The starting design is an antibody Fv that sits against a bacterial macrophage migration inhibitory factor (MIF), gripping a highly charged helix and the loop that leads into it.

Target sequence: MPYIEVKLAKQASRKQERILTEKLGEAITSVPGKTAAGLMVSISSDEHIYKGGEFLEYGAYVNVVFKTGVTRADCEKFNEAIFTIMEEDLKVPKENVYTTFQYCDDFGVQGKFL

Starting design: VH: QVQLQESGPGLVKPSETLSLTCTVSGFSNSEDQDHWVRQAPGKGLEWLGVIDDRALTAYNTPFTSRLTISVDTSKNQFSLKLSSVTAADTAVYYCARDNHLGLDHWGQGTLVTVSS VL: EIVLTQSPDFQSVTPKEKVTITCRASQSIMSLLHWYQQKPDQSPKLLIKHASQSASGIPSRFSGSGSGTDFTLTINSLEAEDAATYYCQQTYSEEDTFGQGTKLEIK

Folding the sequences together gives this model.
Amino acid sequence: MPYIEVKLAKQASRKQERILTEKLGEAITSVPGKTAAGLMVSISSDEHIYKGGEFLEYGAYVNVVFKTGVTRADCEKFNEAIFTIMEEDLKVPKENVYTTFQYCDDFGVQGKFL
Amino acid sequence: QVQLQESGPGLVKPSETLSLTCTVSGFSNSEDQDHWVRQAPGKGLEWLGVIDDRALTAYNTPFTSRLTISVDTSKNQFSLKLSSVTAADTAVYYCARDNHLGLDHWGQGTLVTVSS
Amino acid sequence: EIVLTQSPDFQSVTPKEKVTITCRASQSIMSLLHWYQQKPDQSPKLLIKHASQSASGIPSRFSGSGSGTDFTLTINSLEAEDAATYYCQQTYSEEDTFGQGTKLEIK
């Protein structure tokens, strides 16, 4: 049930998208109660991303949405994985990546309100 | 079912350009990726590169100066050009399709011999 | 470059026996490792994807395991038709690599 939204300045190839989603799916398993099968990832490319007023050729925003109950330590570990994937596979320097973590009490999954 | 078929000359002279086309027929997912892989006689598989429906490519590093992969989506074809060939480029050339993980569809392969 | 090293290079095997082939990666590749079978004069055929998932139509005697750097392909009851060369492949990086191959032949 975790949801991840990835916004990329530069269009990713299909191979890059597959690598990203597979590595996020394996990394999320380190968070108690999360599985690759339960992870949803949305990817948008060609985003106009500005930092300090300057257009980024390589830039990313990643928003991670968890149901409440995830520890800060698990989020810090998962955040390290996100920055590694963005730099290694998507060629986005860590200074051009922002991440946010949102915690929701209410989550709709498989037609049910949790 | 998806079918891939390589076509092109079987004999190429040294220093010339090897040029092959792969024609894809049957059902396919538009997010699939198309690869070239070769195999020298008696040797293992060597990945050459990949192209997607956005015409974005990745190449095996030793080949980056000589290799061009292109796609013609209107004909369901993708192509390989390898310039400045030598006898070391003699191989069976395969086209293959990646359906998200692994190469699950392969052409029959075509032998290209580099000889004067 | 991620190097995949297979072991053994060659193995002569008896039908009905259990066969194990290994693939070792030069760095962790998570589970992004796939196995192929190539019979003489034929194209490669995908057997196992994502380290352990059987491809469509693959006999149940083939199984895969491992993650990180050490991976195994197992044939639980070898059949004569399984005489072939087997390759591992990584898709952890944008540039794919194959192992050098393991040839199985029937005694």

Every structure and binding outcome here is a computer prediction, not a measurement. Numbering runs sequentially along each chain. Antibody residues are marked heavy or light, and all others belong to the target.

The heavy chain gathers around the target's R14, with heavy E31 and Q33 from CDR-H1 and heavy D52, D53 and R54 from CDR-H2. The light chain follows the helix: light D96 forms a salt bridge with K15, light H50 meets E22, and CDR-L1 lies over K23 and E26. Each step changes the running best, which at first is this design.

Heavy E31 rests against R14. Does heavy E31N hurt binding? Yes, predicted binding falls sharply, and the starting design stays. The variant has no reliable pose from which to read contacts. The shorter asparagine may fail to reach R14, though so modest a contact hardly explains so large a loss.

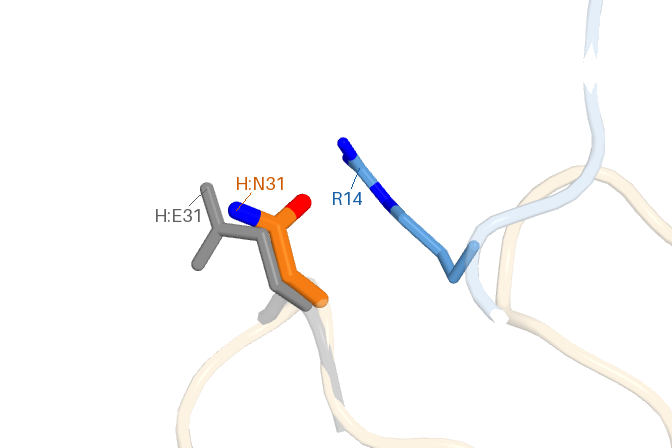
Heavy E31N laid onto the earlier pose beside R14, with the old side chain gray, the new one orange and the target blue. Throughout, dashed lines are the polar contacts of just the one model drawn; only those that persist from model to model count as bonds in the text.

Heavy D53 forms a salt bridge with R14. Is the heavy D53F variant a stronger or weaker binder than the running best? Much weaker, by prediction, and it cannot be placed on the target with confidence. Phenylalanine removes a negative partner for the arginine and adds a bulky ring, either of which could unsettle this polar cluster.

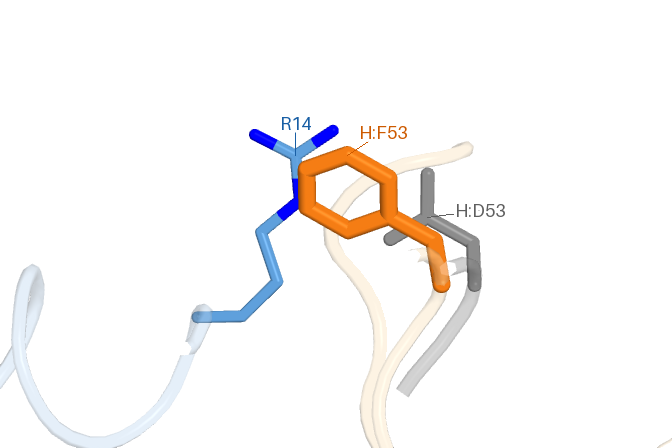
Heavy D53F laid onto the earlier pose, with the target's R14.

In CDR-L3, light E94 lies against Q16. Is light E94I expected to increase affinity? Yes, an increase is expected, and the variant becomes the running best. Isoleucine keeps the contact with Q16 and adds one with K15. Both target residues carry hydrocarbon stems beneath their polar tips, and a nonpolar neighbour probably fits these better than glutamate does.

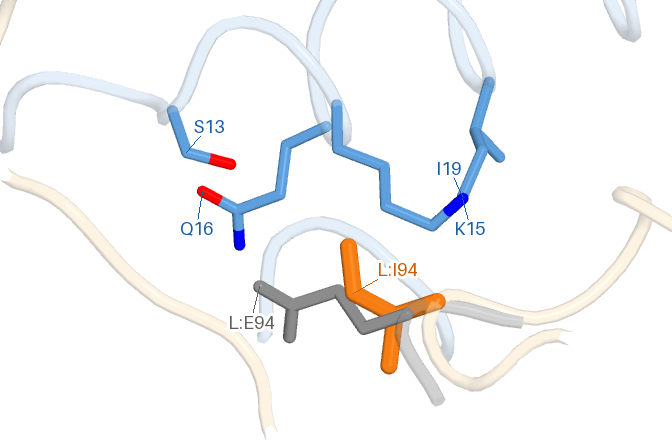
Light E94I with the target's S13, K15, Q16 and I19.

Light M30, in CDR-L1, lies across K23 and E26. What is the verdict on light M30I? Neutral for predicted binding, so methionine stays. Isoleucine touches the same residues, while neighbouring light S31 loses a hydrogen bond to E26. Either hydrophobic side chain seems able to cover this patch.

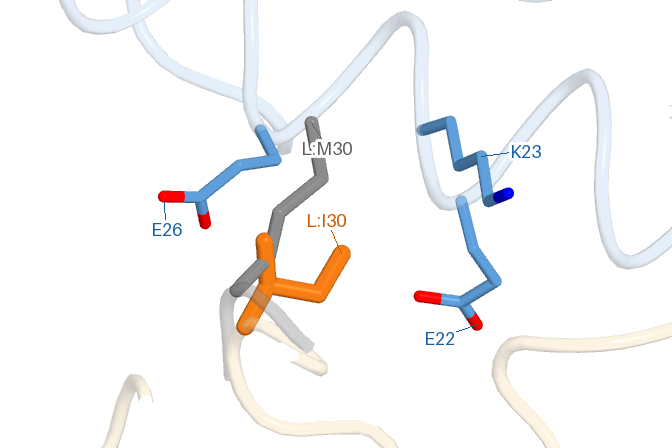
Light M30I beside the target's E22, K23 and E26.

Next door, light S31 makes a hydrogen bond to E26. Does light S31K hurt binding? No, modelled binding is essentially unchanged, and serine is retained. Lysine leans on E26 without forming a salt bridge, and the backbone of light I94 gains a hydrogen bond to K15. The gains and losses may simply balance.

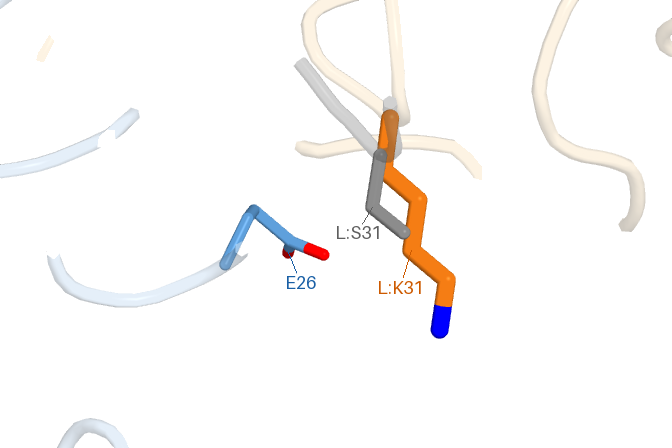
Light S31K next to the target's E26.

In CDR-H1, heavy S30 only grazes R14, while heavy Q33 touches R14 and K15 and hydrogen-bonds to the K15 backbone. Is heavy S30P/Q33N stronger or weaker than the running best? Stronger in the prediction, and both changes are carried forward.

Proline still only grazes R14, and asparagine keeps just the packing against K15. Elsewhere, heavy L101 settles onto K15 and I19 and light Y92 gains a hydrogen bond to E88, while heavy R54 leaves Q11 and heavy D98 loses its salt bridge with R18. A stiffer loop or a shorter side chain may let the interface reseat, but neither change can be credited alone.

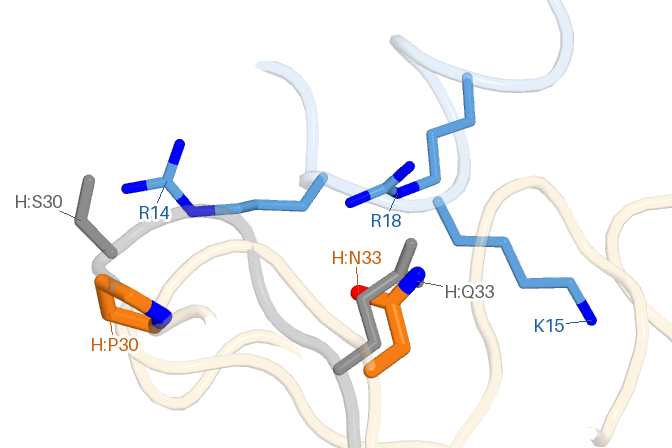
Heavy S30P/Q33N with the target's R14, K15 and R18.

Light I94 touches K15 and Q16, and its backbone hydrogen-bonds to K15. Is light I94P expected to raise affinity? No, a decrease is expected, so isoleucine stays. Proline keeps the backbone bond but packs against I19 instead, and heavy R54 regains Q11. Losing the cover over K15 and Q16 is a likely cost, and the ring may also constrain the loop.

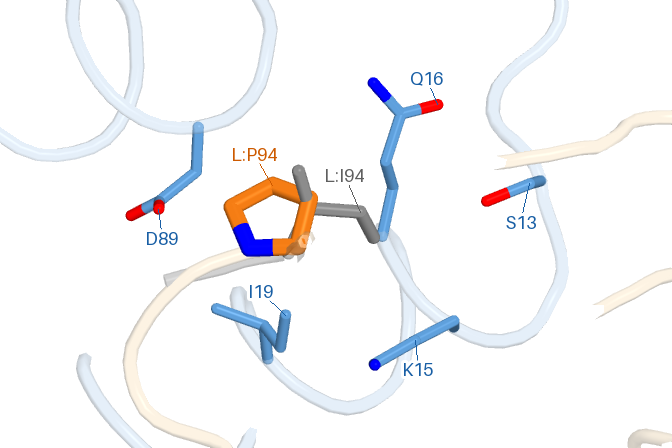
Light I94P among target residues including K15, Q16 and I19.

Light S31 now holds E26 through both its backbone and its side chain. What is the verdict on light S31K in this setting? Neutral again, as computed, and it is not kept. Lysine finds no lasting contact, and light Y92 loses its bond to E88. An opposite charge nearby evidently does not guarantee a salt bridge.

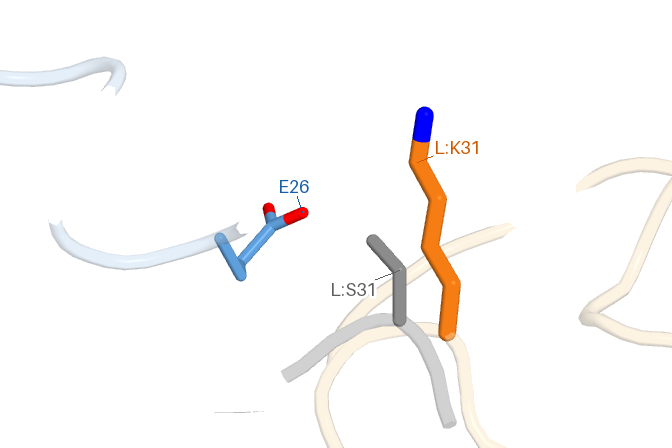
Light S31K and the target's E26.

Heavy L56, in CDR-H2, rests on Q11 and S13 in the target's loop. Does heavy L56I hurt binding? No, predicted binding holds about level, and leucine remains. The isomer, which branches closer to the backbone, keeps S13 but lets go of Q11, suggesting that this outer contact contributes little.

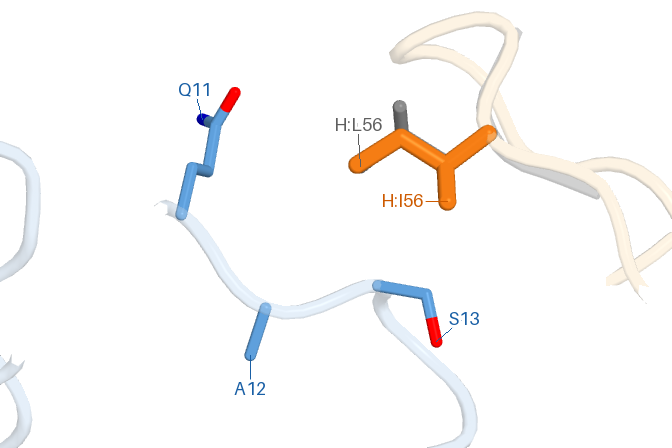
Heavy L56I alongside the target's Q11, A12 and S13.

Light S31 still has its hydrogen bonds to E26. Is light S31N a stronger or weaker binder than the running best? Neither; it is predicted to be about on par, and serine stays. Asparagine only brushes E26, and the bond from light Y92 to E88 disappears. These bonds may be worth little because water can replace them.

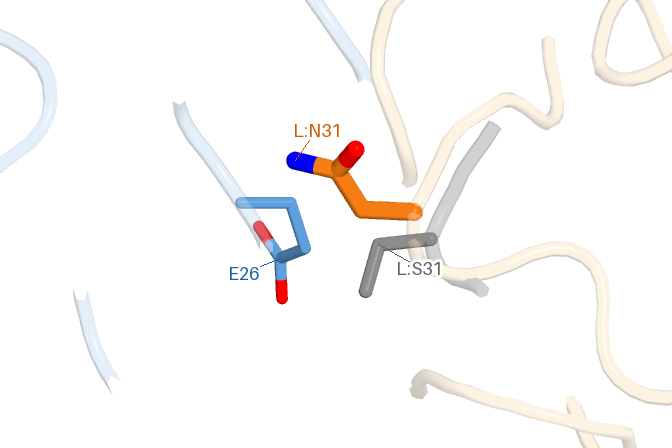
Light S31N near the target's E26.

In CDR-H3, heavy H100 lies against R18. Is heavy H100R expected to increase affinity? Yes, a gain is expected, and this becomes the running best. Arginine forms a salt bridge with E22, although it also brings positive charge close to R18. Its length and dependable charge probably make the new pairing worth more than the repulsion costs.

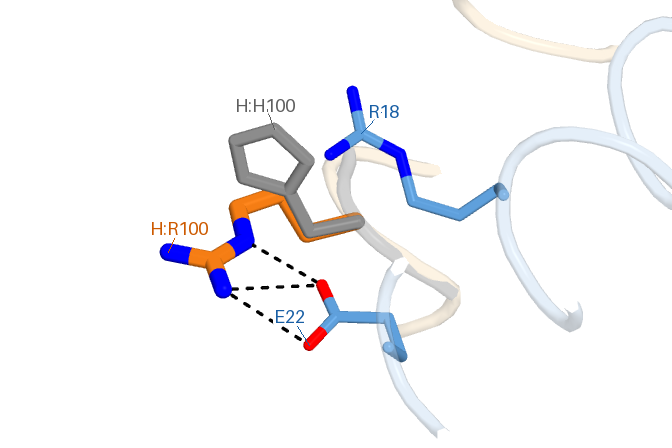
Heavy H100R with the target's R18 and E22.

Heavy N33 sits against K15. What is the verdict on heavy N33G? Detrimental to predicted binding, so asparagine stays. Glycine makes no steady contact, heavy V50 loses K15, and heavy R100 moves away from R18 and E22, trading its salt bridge for a hydrogen bond to T21. The backbone of light T91 gains a bond to R18. The spread of effects suggests that a side chain at heavy position 33 helps hold the neighbouring loops in register.

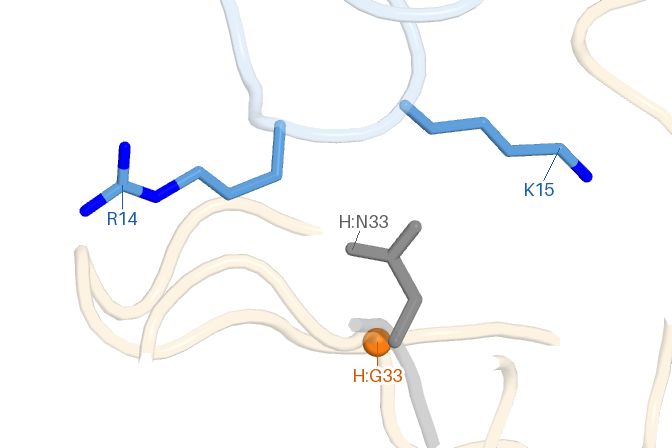
Heavy N33G beside the target's R14 and K15.

Heavy D52 nestles against R14 and hydrogen-bonds to its backbone. Does heavy D52W hurt binding? Yes, severely in the prediction, and the change is dropped. No trustworthy pose emerges. Tryptophan cannot accept a hydrogen bond as aspartate does, and it is probably too large for a spot so near the target's main chain.

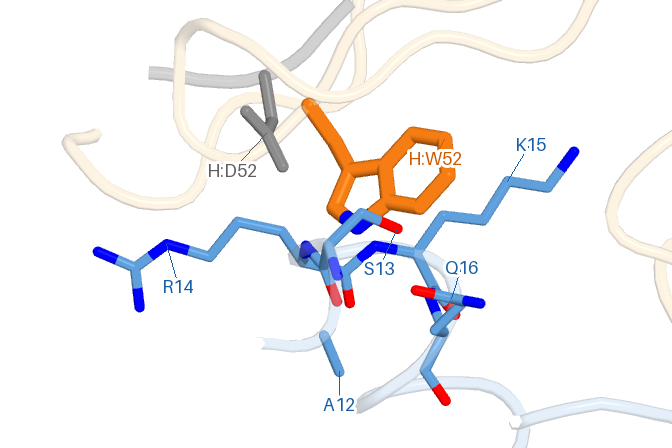
Heavy D52W laid onto the earlier pose, with target residues A12 through Q16.

Heavy L101 spans K15, R18 and I19, while light H50, in CDR-L2, touches E22. Is heavy L101V/light H50F stronger or weaker than the running best? Far weaker, as modelled, and neither change is kept.

Phenylalanine still touches E22, but valine has no stable contact. The salt bridge from heavy R100 to E22 goes, as do the hydrogen bonds from light Y92 to E88 and light I94 to K15, while heavy E31 and D98 pick up bonds to R18. Valine may be too short to reach the helix, or phenylalanine may be a poor neighbour for a carboxylate; this step cannot separate the two.

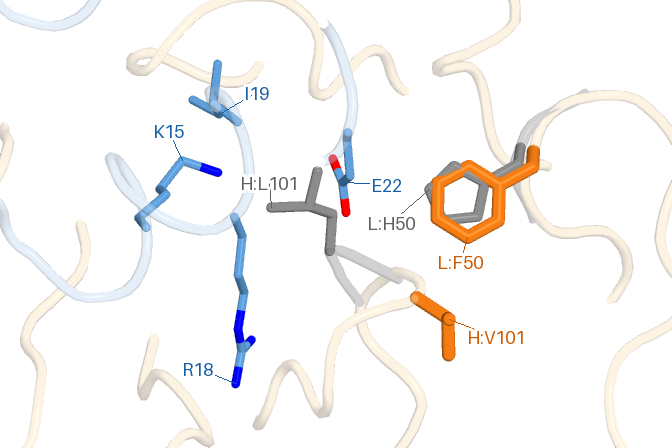
Heavy L101V/light H50F with the target's K15, R18, I19 and E22.

Light S93, in CDR-L3, makes only glancing contact with K15 and I19. Is light S93T expected to raise affinity? No, little difference is expected, and the running best stands. Threonine is just as peripheral, while light Y92 loses its bond to E88 and light I94 slips off I19. The added methyl group seems to find nothing useful to touch.

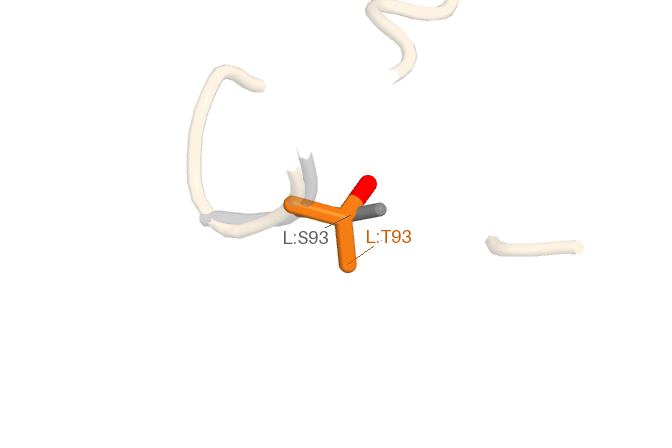
Light S93T, with no target residue near enough to be drawn.

Heavy E31 by now only skims R14 and R18. What is the verdict on heavy E31Q? Neutral in the prediction, so glutamate stays. Glutamine lies against R14 and hydrogen-bonds to it, so the negative charge appears dispensable here. The contrast with heavy E31N may reflect glutamine's greater length, though the surrounding design has also changed since that step.

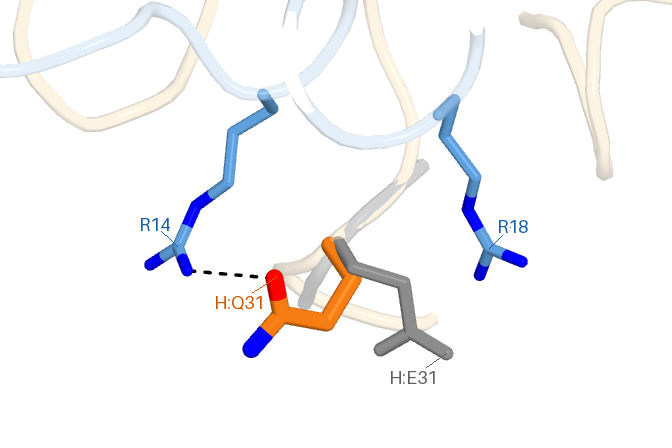
Heavy E31Q near the target's R14 and R18.

Heavy D52 holds the R14 backbone, and light S31 bonds to E26. Does heavy D52N/light S31N hurt binding? Yes, computed binding drops steeply, and the pair is discarded. The pose is too uncertain to show contacts. Because light S31N alone is neutral in an earlier design, suspicion falls on heavy D52N. Asparagine is about the size of aspartate, which suggests that the carboxylate itself matters.

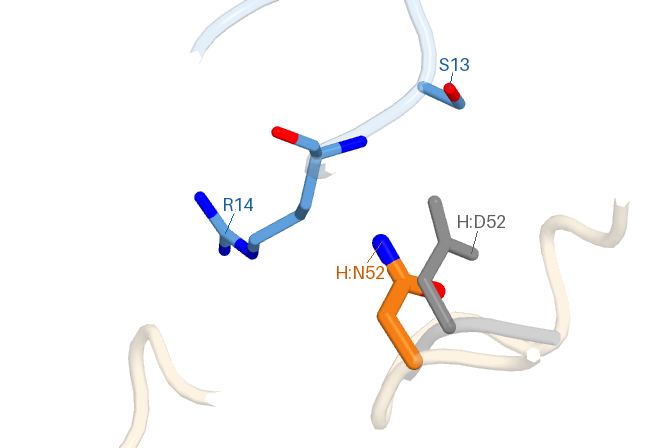
Heavy D52N with the target's S13 and R14.

Heavy L56 covers Q11 and S13, and light M30 covers K23 and E26. Is heavy L56M/light M30K stronger or weaker than the running best? Weaker, by prediction, so both are left behind. The new methionine adds A12 to the loop contacts, but lysine loses K23 and scarcely reaches E26, and light Y92 loses its bond to E88. Replacing hydrophobic cover with a positive charge beside K23 is a plausible cause, although neither change is tested alone.

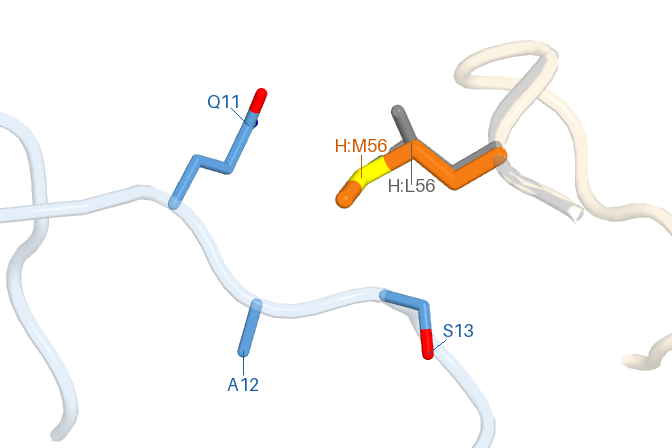
Heavy L56M alongside the target's Q11, A12 and S13.

The best design overall carries heavy S30P/Q33N/H100R and light E94I. It is predicted to bind far better than the start, and its interface is modelled with confidence.

Final design: VH: QVQLQESGPGLVKPSETLSLTCTVSGFSNPEDNDHWVRQAPGKGLEWLGVIDDRALTAYNTPFTSRLTISVDTSKNQFSLKLSSVTAADTAVYYCARDNRLGLDHWGQGTLVTVSS VL: EIVLTQSPDFQSVTPKEKVTITCRASQSIMSLLHWYQQKPDQSPKLLIKHASQSASGIPSRFSGSGSGTDFTLTINSLEAEDAATYYCQQTYSIEDTFGQGTKLEIK

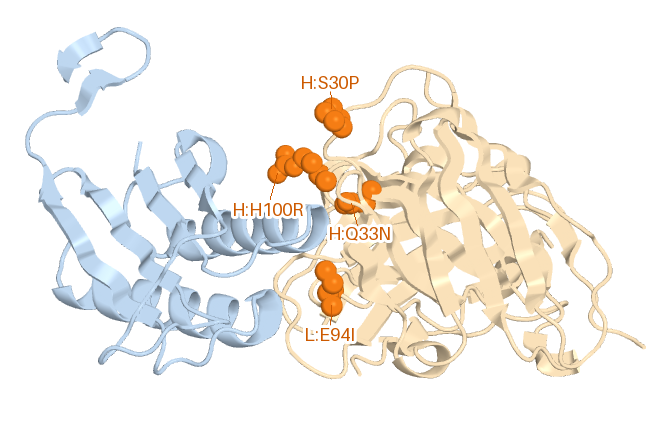
The whole final complex, with the target pale blue, the binder pale orange and the side chains that differ from the start as orange spheres.

Against this target, the predictions favor a binder that pairs with the helix's charges and covers the hydrocarbon stems beneath them. Aspartates at heavy 52 and 53 appear to anchor R14, by its backbone and its charged tip. Arginine at heavy 100 is preferred to histidine and reaches E22. Heavy R54 with E17 and light D96 with K15 complete the salt bridges, though no step tests them.

Around K15, Q16 and I19, the favored side chains are those that fill the space: isoleucine at light 94, leucine at heavy 101, and asparagine at heavy 33, adopted together with proline at heavy 30. Over K23, either methionine or isoleucine serves at light 30. Light 31, light 93 and heavy 56 tolerate the single changes tried, without predicted gain.

The predictions argue against replacing either anchoring aspartate, shortening heavy 31 to asparagine, or putting glycine at heavy 33 or proline at light 94. They also disfavor the pairs heavy L101V/light H50F and heavy L56M/light M30K, each of which strips hydrophobic contact from the helix.